The target is a YlbF family regulator, and the site on it is a cluster of helices with one short loop. The chemical problem is that the site is mixed. Leucine, isoleucine and phenylalanine side chains form greasy patches that reward close packing, but glutamates, arginines and an aspartate are threaded between them. A binder must bury oily surface without stranding a charge, and place its own charges beside opposite ones.

Target sequence: MNLEIYVGEIDERARELGNALARTDEYRALRQAIDAADKDRELVELRNRIHELETEIETSIRAGGEPDEDITKVYTELTEELQTKSGFQQLISAQANFEKVMFKVNETVTKGIEEGGDSRIILSS

The starting binder is a 65-residue bundle of three helices. Its first helix lies along the glutamate-rich side of the site and reaches the loop, its second crosses near Gln95 and Glu99 of the target, and its third runs between Arg47 and the greasy patch around Phe88.

Starting binder: MKKEQIRLIFEVRRYVEEKLEKLGVSNEEAYFIISFIAEQLLKNYVTREEIDVFIYTLYYAFRDR

This is the structural model for those sequences.
């Protein structure tokens, strides 16, 4: 088998799959939720504040120490506040829906591998 | 959130950041990789809501760096 031709064929089929995925209602809803979250000033400010605390916590842990108790308390409070935002909840829901699509894709690819790998094994089952 | 849970979250965060950097992935690819790893490594240690926060905050930290 010419390895270069084989790799090119897989890439082309994967691109076609990606194009089909981009046209699903689930992907479009996920993109819309991401775009809406970027335009939600309150949500952006909250995630920037959380990011500052995450940087401080990460630095403390990398240094082999314990994060400041006051910093971890505020981090916990802000992450709980994030959970209450409708923009966050909509993004998580849209992500969950698209993950279901990707799970089905993975199952279908797996079935295709089994069918293409050894037809005698398939027939004996 | 307990101190041990916070430490675990940030150890997993570091692991994911290192993998994303090495792979050179797009934002869409990063979102799926973060989601997959968070589900596998955190699901027995933190709440689902805490996993959702992990995915969200790490994705935007990666995208916006």
């Amino acid at each position: 088998m010419n390895l270069e031709i084989y790799v090119g064929e897989i890439d082309e089929r994967a691109r076609e799959l990606g194009n089909a995925l981009a046209r699903t209602d689930e992907y479009r809803a996920l993109r819309q939720a991401i775009d809406a979250a970027d335009k939600d000033r309150e949500l952006v400010e909250l995630r920037n504040r959380i990011h500052e605390l995450e940087t401080e916590i990460e630095t403390s842990i990398r240094a082999g120490g314990e994060p400041d108790e006051d910093i971890t308390k505020v981090y916990t409070e802000l992450t709980e506040e994030l959970q209450t935002k409708s923009g966050f909840q909509q993004l998580i829901s849209a992500q969950a829906n698209f993950e279901k699509v990707m799970f089905k894709v993975n199952e279908t690819v797996t079935k295709g591998i089994e069918e293409g790998g050894d037809s005698r094994i398939i027939l004996s089952s | 959130m307990k101190k041990e849970q916070i430490r675990l979250i940030f150890e997993v965060r570091r692991y994911v950041e290192e993998k994303l950097e090495k792979l050179g992935v797009s934002n869409e690819e990063a979102y799926f990789i973060i989601s997959f790893i968070a589900e596998q490594l955190l699901k027995n240690y933190v709440t689902r809501e805490e996993i959702d926060v992990f995915i969200y905050t790490l994705y935007y930290a990666f995208r916006d760096r």

Each step below makes one or two substitutions in the current lead, the best design so far, and compares the result with it. Everything here is computed, not measured: a structure prediction model supplies the poses, and its own score of the interface, not a laboratory assay, settles each outcome.

## Step 1: Phe10Tyr with Tyr60Phe

Phe10, in the binder's first helix, rests against the target's Glu54, Ile57, Glu58, Ile61 and Tyr75. Tyr60, late in the third helix, lies on Arg47. Here the first gains a hydroxyl and the second loses one.

The pair is strongly disfavored by the calculation, so the starting design stays the current lead. Tyr10 keeps only Glu58 and Ile61, while Phe60 holds Arg47 and adds Ile34. Nearby, Arg13 and Arg14 lose packing against Glu54 and Arg62. A polar hydroxyl may suit the greasy pocket around residue 10 poorly, though the two changes are not separated here.

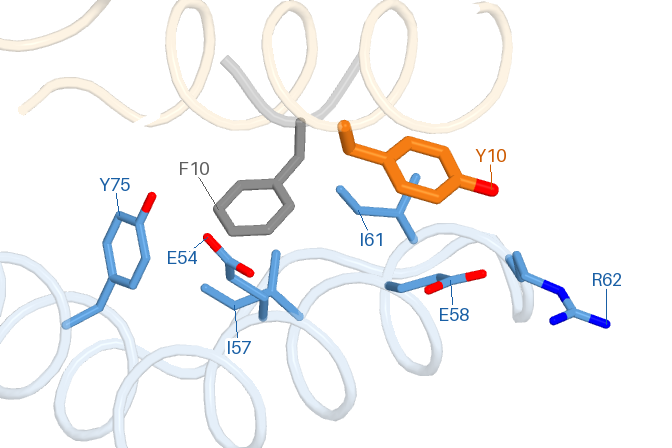
The Phe10Tyr substitution, with the old side chain in gray, the new one in orange and target residues Glu54, Ile57, Glu58, Ile61, Arg62 and Tyr75 in blue. Only one of the repeated predictions is pictured each time, with dashes for its possible hydrogen bonds; a bond that most other predictions lack is treated as absent in the text.

## Step 2: Glu49Gly

Glu49 sits near the start of the third helix, where it packs against the target's Gln83. Glycine removes the whole side chain, charge included.

This substitution is favored by the calculation, and Gly49 enters the current lead. What remains at the position is a marginal touch on Gln83. The contacts do not explain the gain; glycine usually loosens a helix, which makes the result more surprising still.

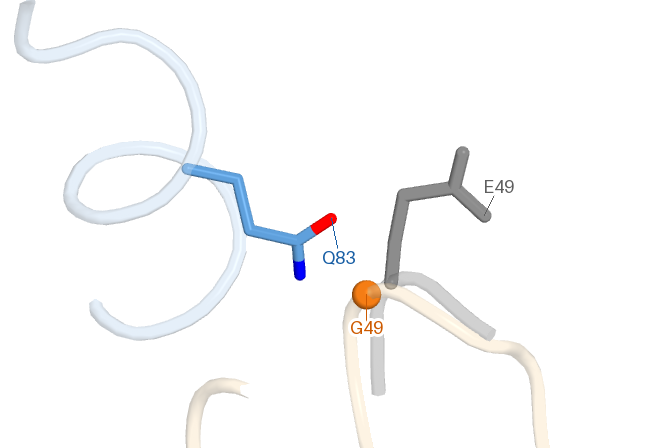
The Glu49Gly substitution beside target residue Gln83.

## Step 3: Ser35His

Ser35, midway along the second helix, makes a hydrogen bond to the target's Glu99. Histidine is also polar, but much larger, and carries a ring.

The change is predicted to be very harmful, and Ser35 stays. The model finds no placement of the variant it can trust, so there are no new contacts to read. One plausible reason is size: a ring may not fit where a small side chain did.

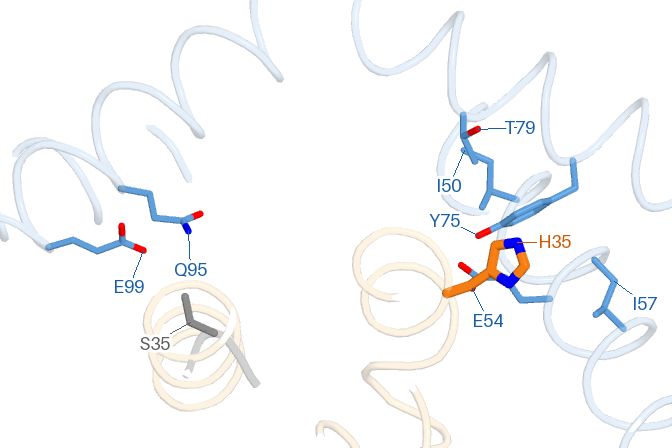
The Ser35His substitution, the variant laid onto the earlier design's pose, with target residues Ile50, Glu54, Ile57, Tyr75, Thr79, Gln95 and Glu99.

## Step 4: Ile34Ala

Ile34 of the binder is next door in the second helix, yet it has no lasting contact with the target. Alanine trims it to a single methyl group.

Despite that lack of contact, the calculation strongly disfavors the substitution, and the current lead is unchanged. Again the predicted pose is unreliable. Target contacts cannot account for the loss; perhaps the greasy bulk of Ile34 helps hold the binder's own helices together.

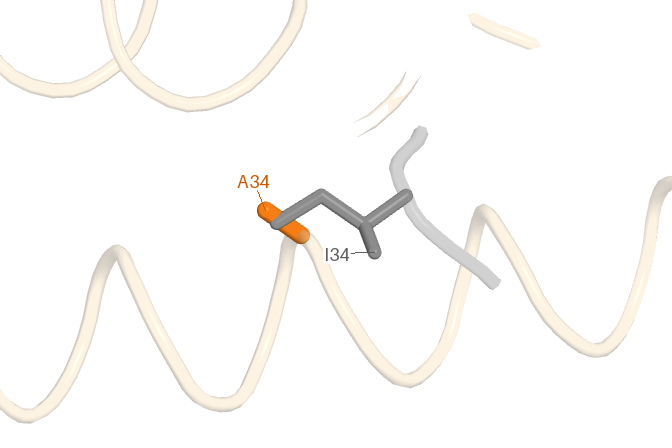
The Ile34Ala substitution, with no target residue close enough to be drawn.

## Step 5: Tyr56Trp

Tyr56 lies in the middle of the third helix. It hydrogen-bonds to the target's Arg47 and packs against Arg47, Leu82, Phe88 and Leu91. Tryptophan offers a larger aromatic surface in its place.

Made alone in this lead, the substitution is predicted to be very harmful, and Tyr56 remains. The model cannot place the complex with confidence, so the fate of the old contacts is unknown. The bulkier ring may need room that the surrounding residues do not give it here.

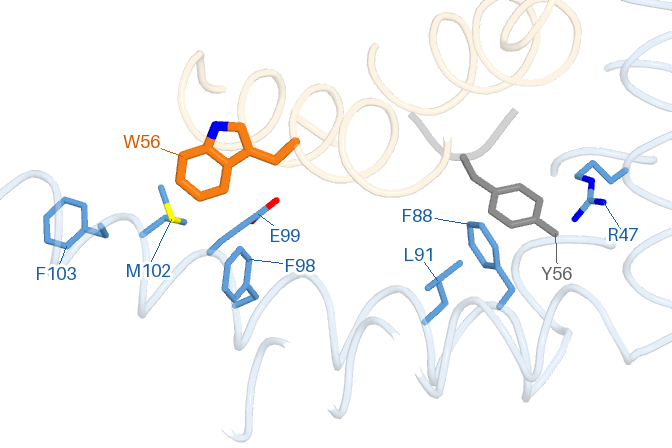
The Tyr56Trp substitution, the variant laid onto the earlier design's pose, with target residues Arg47, Phe88, Leu91, Phe98, Glu99, Met102 and Phe103.

## Step 6: Glu50Gln with Tyr56Trp

The same tryptophan now comes with a second change. Glu50, early in the third helix, only grazes the target's Gln83; glutamine keeps its approximate size but drops the charge. Tyr56 has the contacts described in the previous step.

Together they are strongly disfavored, and neither is kept. No dependable pose emerges, so the contacts offer no explanation. At least, removing the charge at position 50 does not make Trp56 acceptable in this lead.

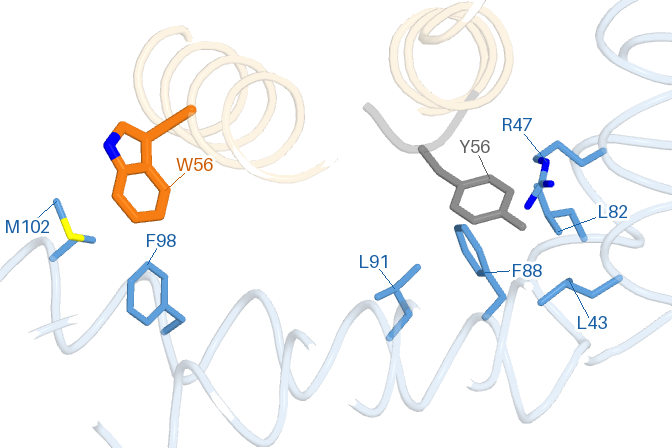
The Tyr56Trp substitution from the pair, the variant laid onto the earlier design's pose, with target residues Leu43, Arg47, Leu82, Phe88, Leu91, Phe98 and Met102.

## Step 7: Phe10Met

Position 10 returns, still a phenylalanine against Glu54, Ile57, Glu58, Ile61 and Tyr75. Methionine is also nonpolar, but it is a flexible chain instead of a flat ring.

The calculation favors this one, and Met10 joins Gly49 in the current lead. Met10 keeps every contact except Glu58. Around it, Ile6 now reaches Ile57 and Tyr75, and Arg7 packs on Ile61, although Arg7 gives up a hydrogen bond to the backbone of Gly65. A likely reason is that the slimmer, flexible side chain stays greasy while letting its neighbors settle closer.

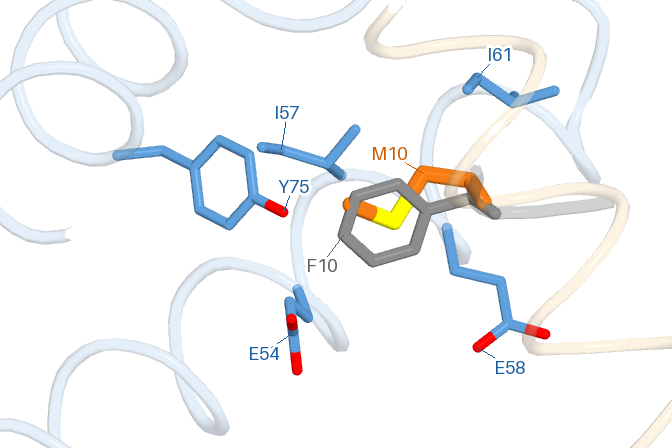
The Phe10Met substitution with target residues Glu54, Ile57, Glu58, Ile61 and Tyr75.

## Step 8: Asp52Tyr with Tyr56Trp

Asp52, one helical turn before Tyr56, packs against the target's Phe88 and Ile92. It becomes tyrosine, while Tyr56, still bonded to Arg47 and resting on Leu82, Phe88 and Leu91, becomes tryptophan.

The pair is predicted to be harmless: it lands about level with the current lead, which stays as it is. Tyr52 adds Gln95 to its packing and a hydrogen bond to Glu99. Trp56 covers Ala37, Leu43, Arg47, Leu82, Phe88 and Leu91, but no longer hydrogen-bonds to Arg47. That lost bond may offset the added aromatic surface. Trp56 is now placed with confidence, but whether Tyr52 or the newer Met10 matters for that is unresolved.

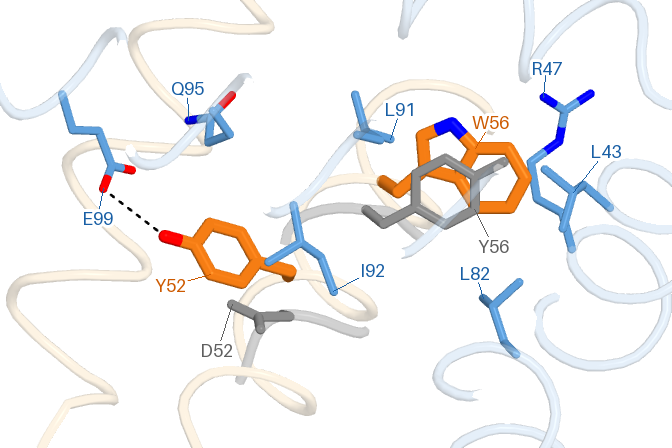
The Asp52Tyr and Tyr56Trp substitutions with target residues Leu43, Arg47, Leu82, Leu91, Ile92, Gln95 and Glu99.

## Step 9: Glu28Asp with Ser35His

Glu28, just before the second helix's main contacts, has no steady partner on the target. Aspartate shortens it by one carbon and keeps the charge. Ser35, which in this lead only brushes Glu99, becomes histidine again.

The result is strongly disfavored, and both original residues stay. The predicted pose cannot be relied on, so no contact explains the drop. Ser35His met the same fate alone, which makes its bulk a reasonable suspect, but the share owed to Asp28 is unknown.

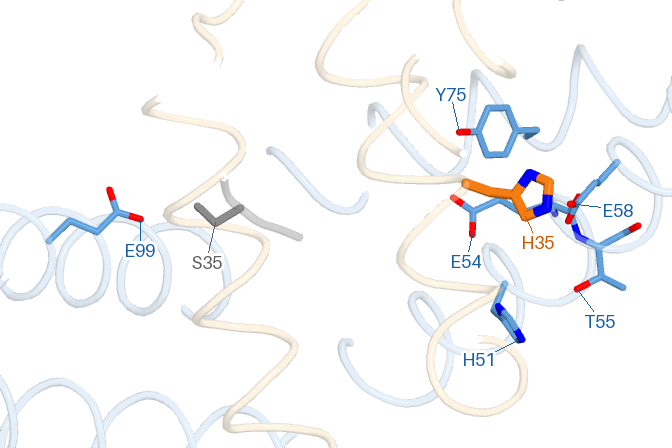
The Ser35His substitution from the pair, the variant laid onto the earlier design's pose, with target residues His51, Glu54, Thr55, Glu58, Tyr75 and Glu99.

## Step 10: Met1Ser with Arg63Asn

These substitutions fall at opposite ends of the chain. Met1, in the loop before the first helix, packs on the target's Tyr75 and Thr76. Arg63, near the end of the third helix, forms a salt bridge with Asp38, though it also sits close to the like-charged Arg47.

Taken together, they are predicted to be very harmful, and the current lead does not change. The model gives no firm pose. Serine offers less greasy surface, and neutral asparagine cannot form a salt bridge; either loss could contribute, and this step cannot divide the blame.

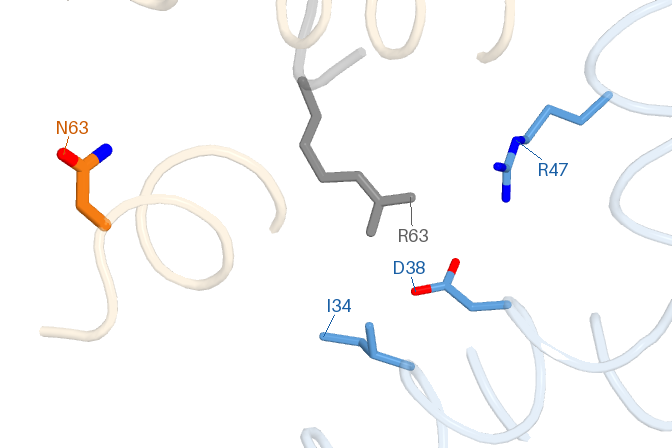
The Arg63Asn substitution, the variant laid onto the earlier design's pose, with target residues Ile34, Asp38 and Arg47.

## Step 11: Thr57Met

Thr57, in the third helix, packs on the target's Ile50 and hydrogen-bonds to Glu54. Methionine is longer and cannot make that bond through its side chain in the same way.

The calculation sees almost no difference, so Thr57 stays. Met57 spreads over Arg47, Ile50, His51 and Glu54, while the neighboring Ala61 loses its touch on His51. Wider packing probably pays for the missing hydrogen bond.

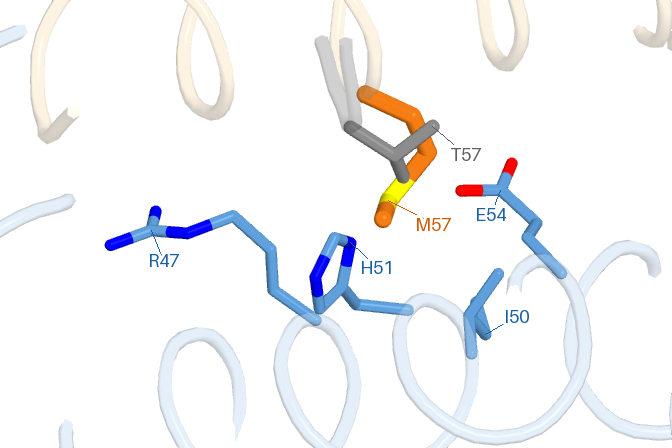
The Thr57Met substitution with target residues Arg47, Ile50, His51 and Glu54.

## Step 12: Ala61Val

Ala61, one turn further along the third helix, packs against the target's His51. Valine adds two methyl groups.

Small as it is, the change is strongly disfavored, and Ala61 stays. The binder's pose shifts: residue 61 now meets Leu30, and its backbone hydrogen-bonds to Arg31. Thr57 loses its hydrogen bond to Glu54. The likeliest reading is that there is little spare room here, so added bulk pushes the helix out of place.

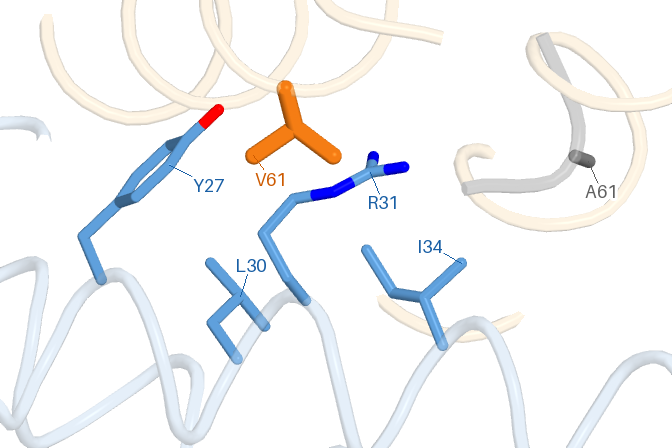
The Ala61Val substitution, the old binder laid onto the new pose, with target residues Tyr27, Leu30, Arg31 and Ile34.

## Step 13: Ile9Val

Ile9, in the first helix, makes only slight contact with the target's Tyr75. Valine is the same kind of side chain, one carbon shorter.

This is predicted to be harmless, with no real movement either way, and Ile9 is retained. Val9 touches Tyr75 just as lightly, although Met1 loses its packing there. So small a trim, at a residue that does little at the interface, would be expected to matter little.

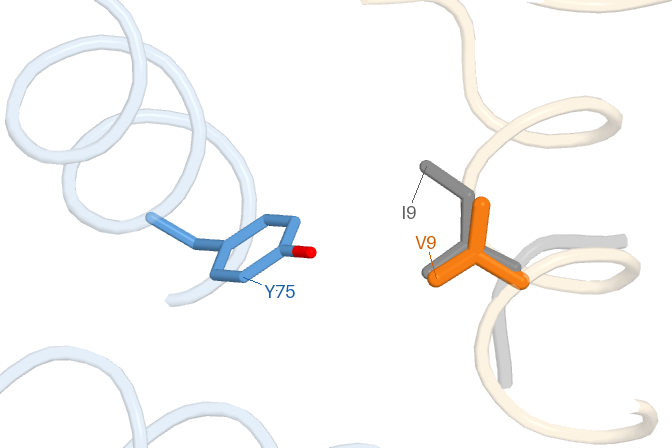
The Ile9Val substitution beside target residue Tyr75.

## Step 14: Tyr60Phe with Asp64Asn

Tyr60 packs on the target's Arg47, and Asp64, one turn later, forms a salt bridge with the same arginine. The first loses its hydroxyl, the second its charge.

The pair comes out about even with the current lead, which is kept. Phe60 still lies on Arg47, but Asn64 merely skims it. Tyr60 was touching Arg47 by packing, so its hydroxyl is probably dispensable. The lost salt bridge has no visible cost in this combination.

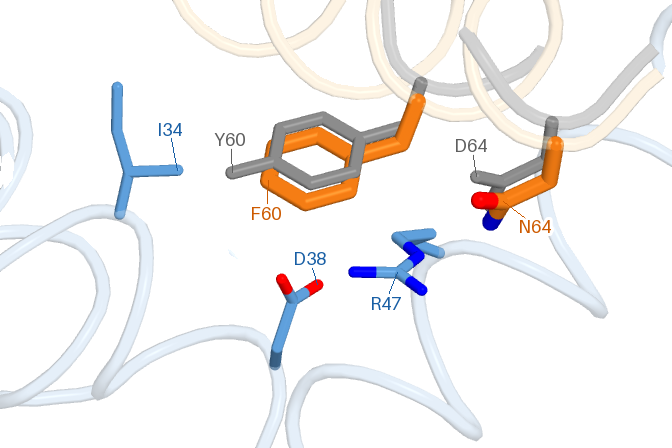
The Tyr60Phe and Asp64Asn substitutions with target residues Ile34, Asp38 and Arg47.

## Step 15: Tyr56Trp with Tyr60Phe

Two familiar changes now meet. Tyr56 hydrogen-bonds to the target's Arg47 and packs on it, Leu82, Phe88 and Leu91; Tyr60 rests on Arg47.

The combination is favored by the calculation, and Trp56 and Phe60 both enter the current lead. Trp56 packs on Leu30, Ile34, Phe88, Leu91 and Gln95, and hydrogen-bonds to Gln95. Phe60 covers Ile34, Arg47 and Leu91. Thr57 trades its hydrogen bond to Glu54 for packing on Arg47. More aromatic surface against greasy residues is a sensible explanation, but the benefit belongs to the pair, in a lead that already has Met10.

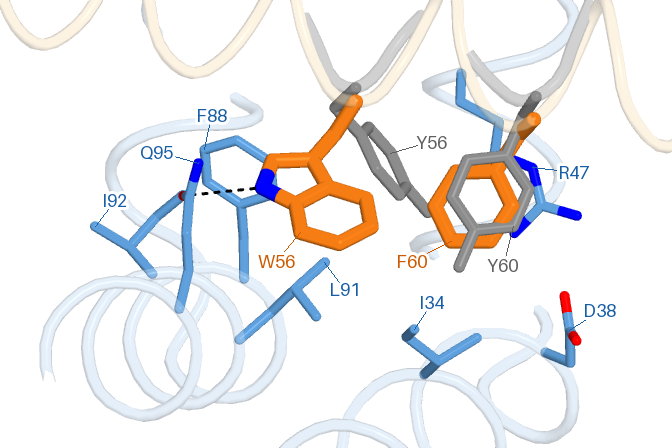
The Tyr56Trp and Tyr60Phe substitutions with target residues Ile34, Asp38, Arg47, Phe88, Leu91, Ile92 and Gln95.

## Step 16: Tyr31Leu

Tyr31, at the start of the second helix, hydrogen-bonds to the target's Gln95 and Glu99 and packs on Gln95. Leucine is greasy and has no group for such bonds.

Even so, the substitution is predicted to be harmless, and Tyr31 stays. Leu31 has only faint contact with Leu30 and Gln95. Elsewhere, Glu28 gains a hydrogen bond to Tyr27 and Ser35 one to Gln95, while Arg13 loses its salt bridge with Glu58. The new polar contacts may compensate for those Tyr31 gave up.

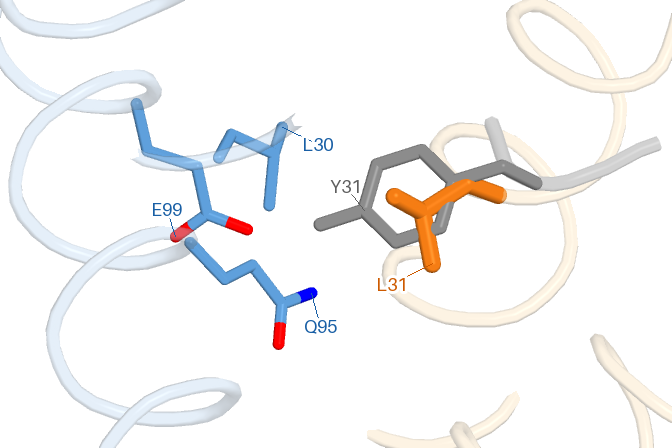
The Tyr31Leu substitution with target residues Leu30, Gln95 and Glu99.

## Step 17: Glu28Asp with Thr57Met

Glu28 now lightly touches the target's Tyr27, and Thr57 packs on Arg47 and Ile50. Aspartate and methionine replace them.

The pair is strongly disfavored, and the current lead stands. No trustworthy pose is predicted. Thr57Met was harmless alone, but that was before Trp56 and Phe60 arrived; the trouble could come from Asp28, from a more crowded third helix, or from both.

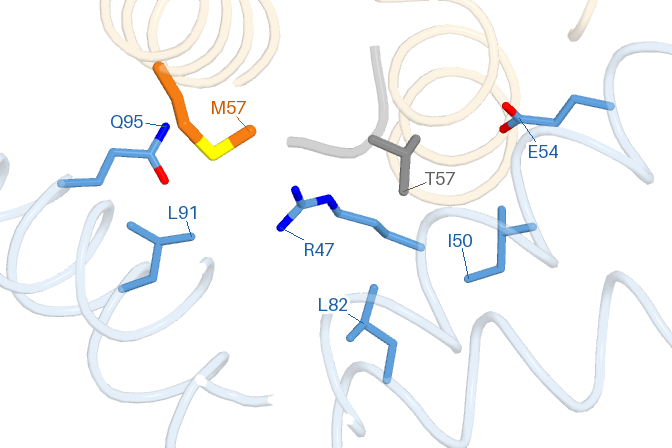
The Thr57Met substitution, the variant laid onto the earlier design's pose, with target residues Arg47, Ile50, Glu54, Leu82, Leu91 and Gln95.

## Step 18: Ser35His

Ser35 again hydrogen-bonds to the target's Glu99 in this lead, and histidine is tried there by itself.

The calculation strongly disfavors it, and serine remains. This time there is a pose to inspect, but a different one: His35 hydrogen-bonds to Tyr75 and packs on Thr79, far from its predecessor's partner. The ring finds contacts, but probably cannot be accommodated in the original arrangement.

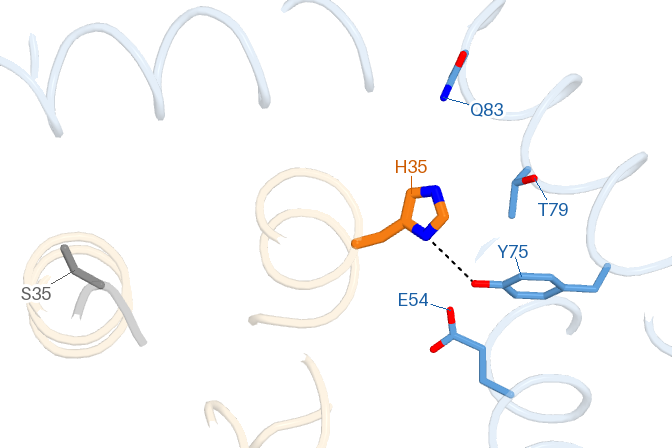
The Ser35His substitution, the old binder laid onto the new pose, with target residues Glu54, Tyr75, Thr79 and Gln83.

## Step 19: Phe36Ala with Leu58Asn

Neither Phe36, in the second helix, nor Leu58, in the third, has a steady contact with the target. One is cut back to alanine; the other becomes polar.

The two together are predicted to be harmless, and the current lead is kept. Ala36 still touches nothing on the target, and Asn58 just reaches Glu54. Arg7 loses its contacts with Ile61 and the Gly65 backbone, and Met10 loses Tyr75. With so little at stake at either position, a small effect is unsurprising, though the pair could hide opposing ones.

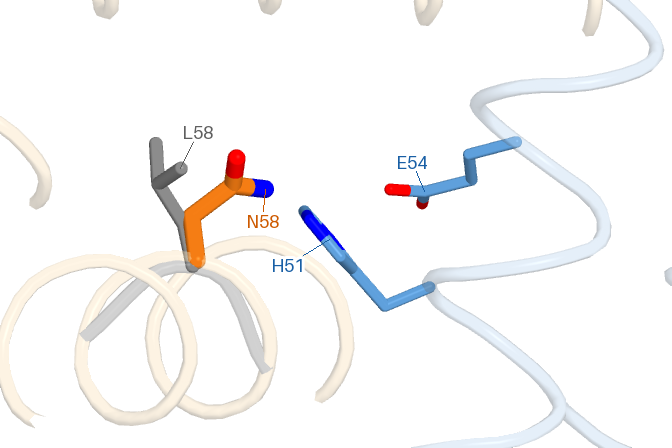
The Leu58Asn substitution with target residues His51 and Glu54.

## What this target wants

The best design overall is the lead from step 15. It differs from the start by Phe10Met, Glu49Gly, Tyr56Trp and Tyr60Phe, and the calculation favors it strongly over the starting binder.

Final binder: MKKEQIRLIMEVRRYVEEKLEKLGVSNEEAYFIISFIAEQLLKNYVTRGEIDVFIWTLYFAFRDR

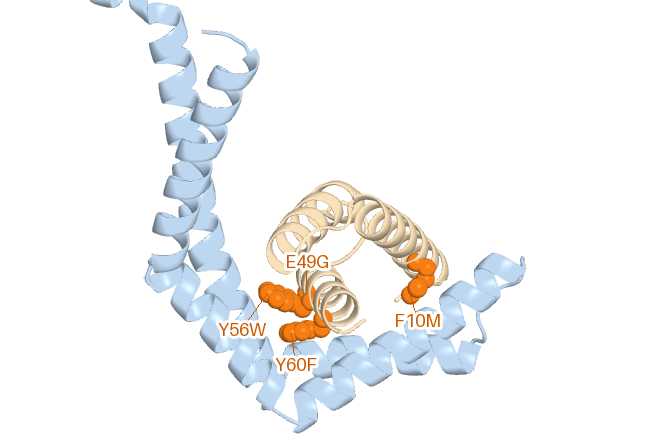
The whole final complex, target in pale blue and binder in pale orange, with the side chains that differ from the start shown as orange spheres.

The predictions favor greasy side chains where the target is greasy. Position 10 faces Ile57, Ile61 and Tyr75 and does best with flexible, nonpolar methionine; tyrosine fared badly, though only in a pair. Positions 56 and 60 favor Trp with Phe over Leu30, Ile34, Phe88 and Leu91. Trp56 depends on its surroundings, so it is best considered with Phe60 and Met10 in place.

Some positions need to stay small. Ser35 beside Glu99 should not become histidine, which failed in every setting tried, and Ala61 beside His51 should not grow to valine.

Charges should face their opposites. In the final model, Arg13 pairs with Glu54 and Glu58, Lys3 with Glu66, and Arg63 with Asp38. Only Arg63 was tested, and only alongside Met1, so keeping both is the cautious choice. Glu17 near Glu58 and Glu39 near Glu99 are like-charge neighbors, untested but worth examining.

Other positions are more forgiving. Glu49 is better absent, Tyr31 can become leucine, and Thr57 tolerated methionine alone in an earlier lead. Finally, a residue that misses the target is not automatically free to change: Ile34 of the binder touches nothing there, yet trimming it was predicted to be very harmful.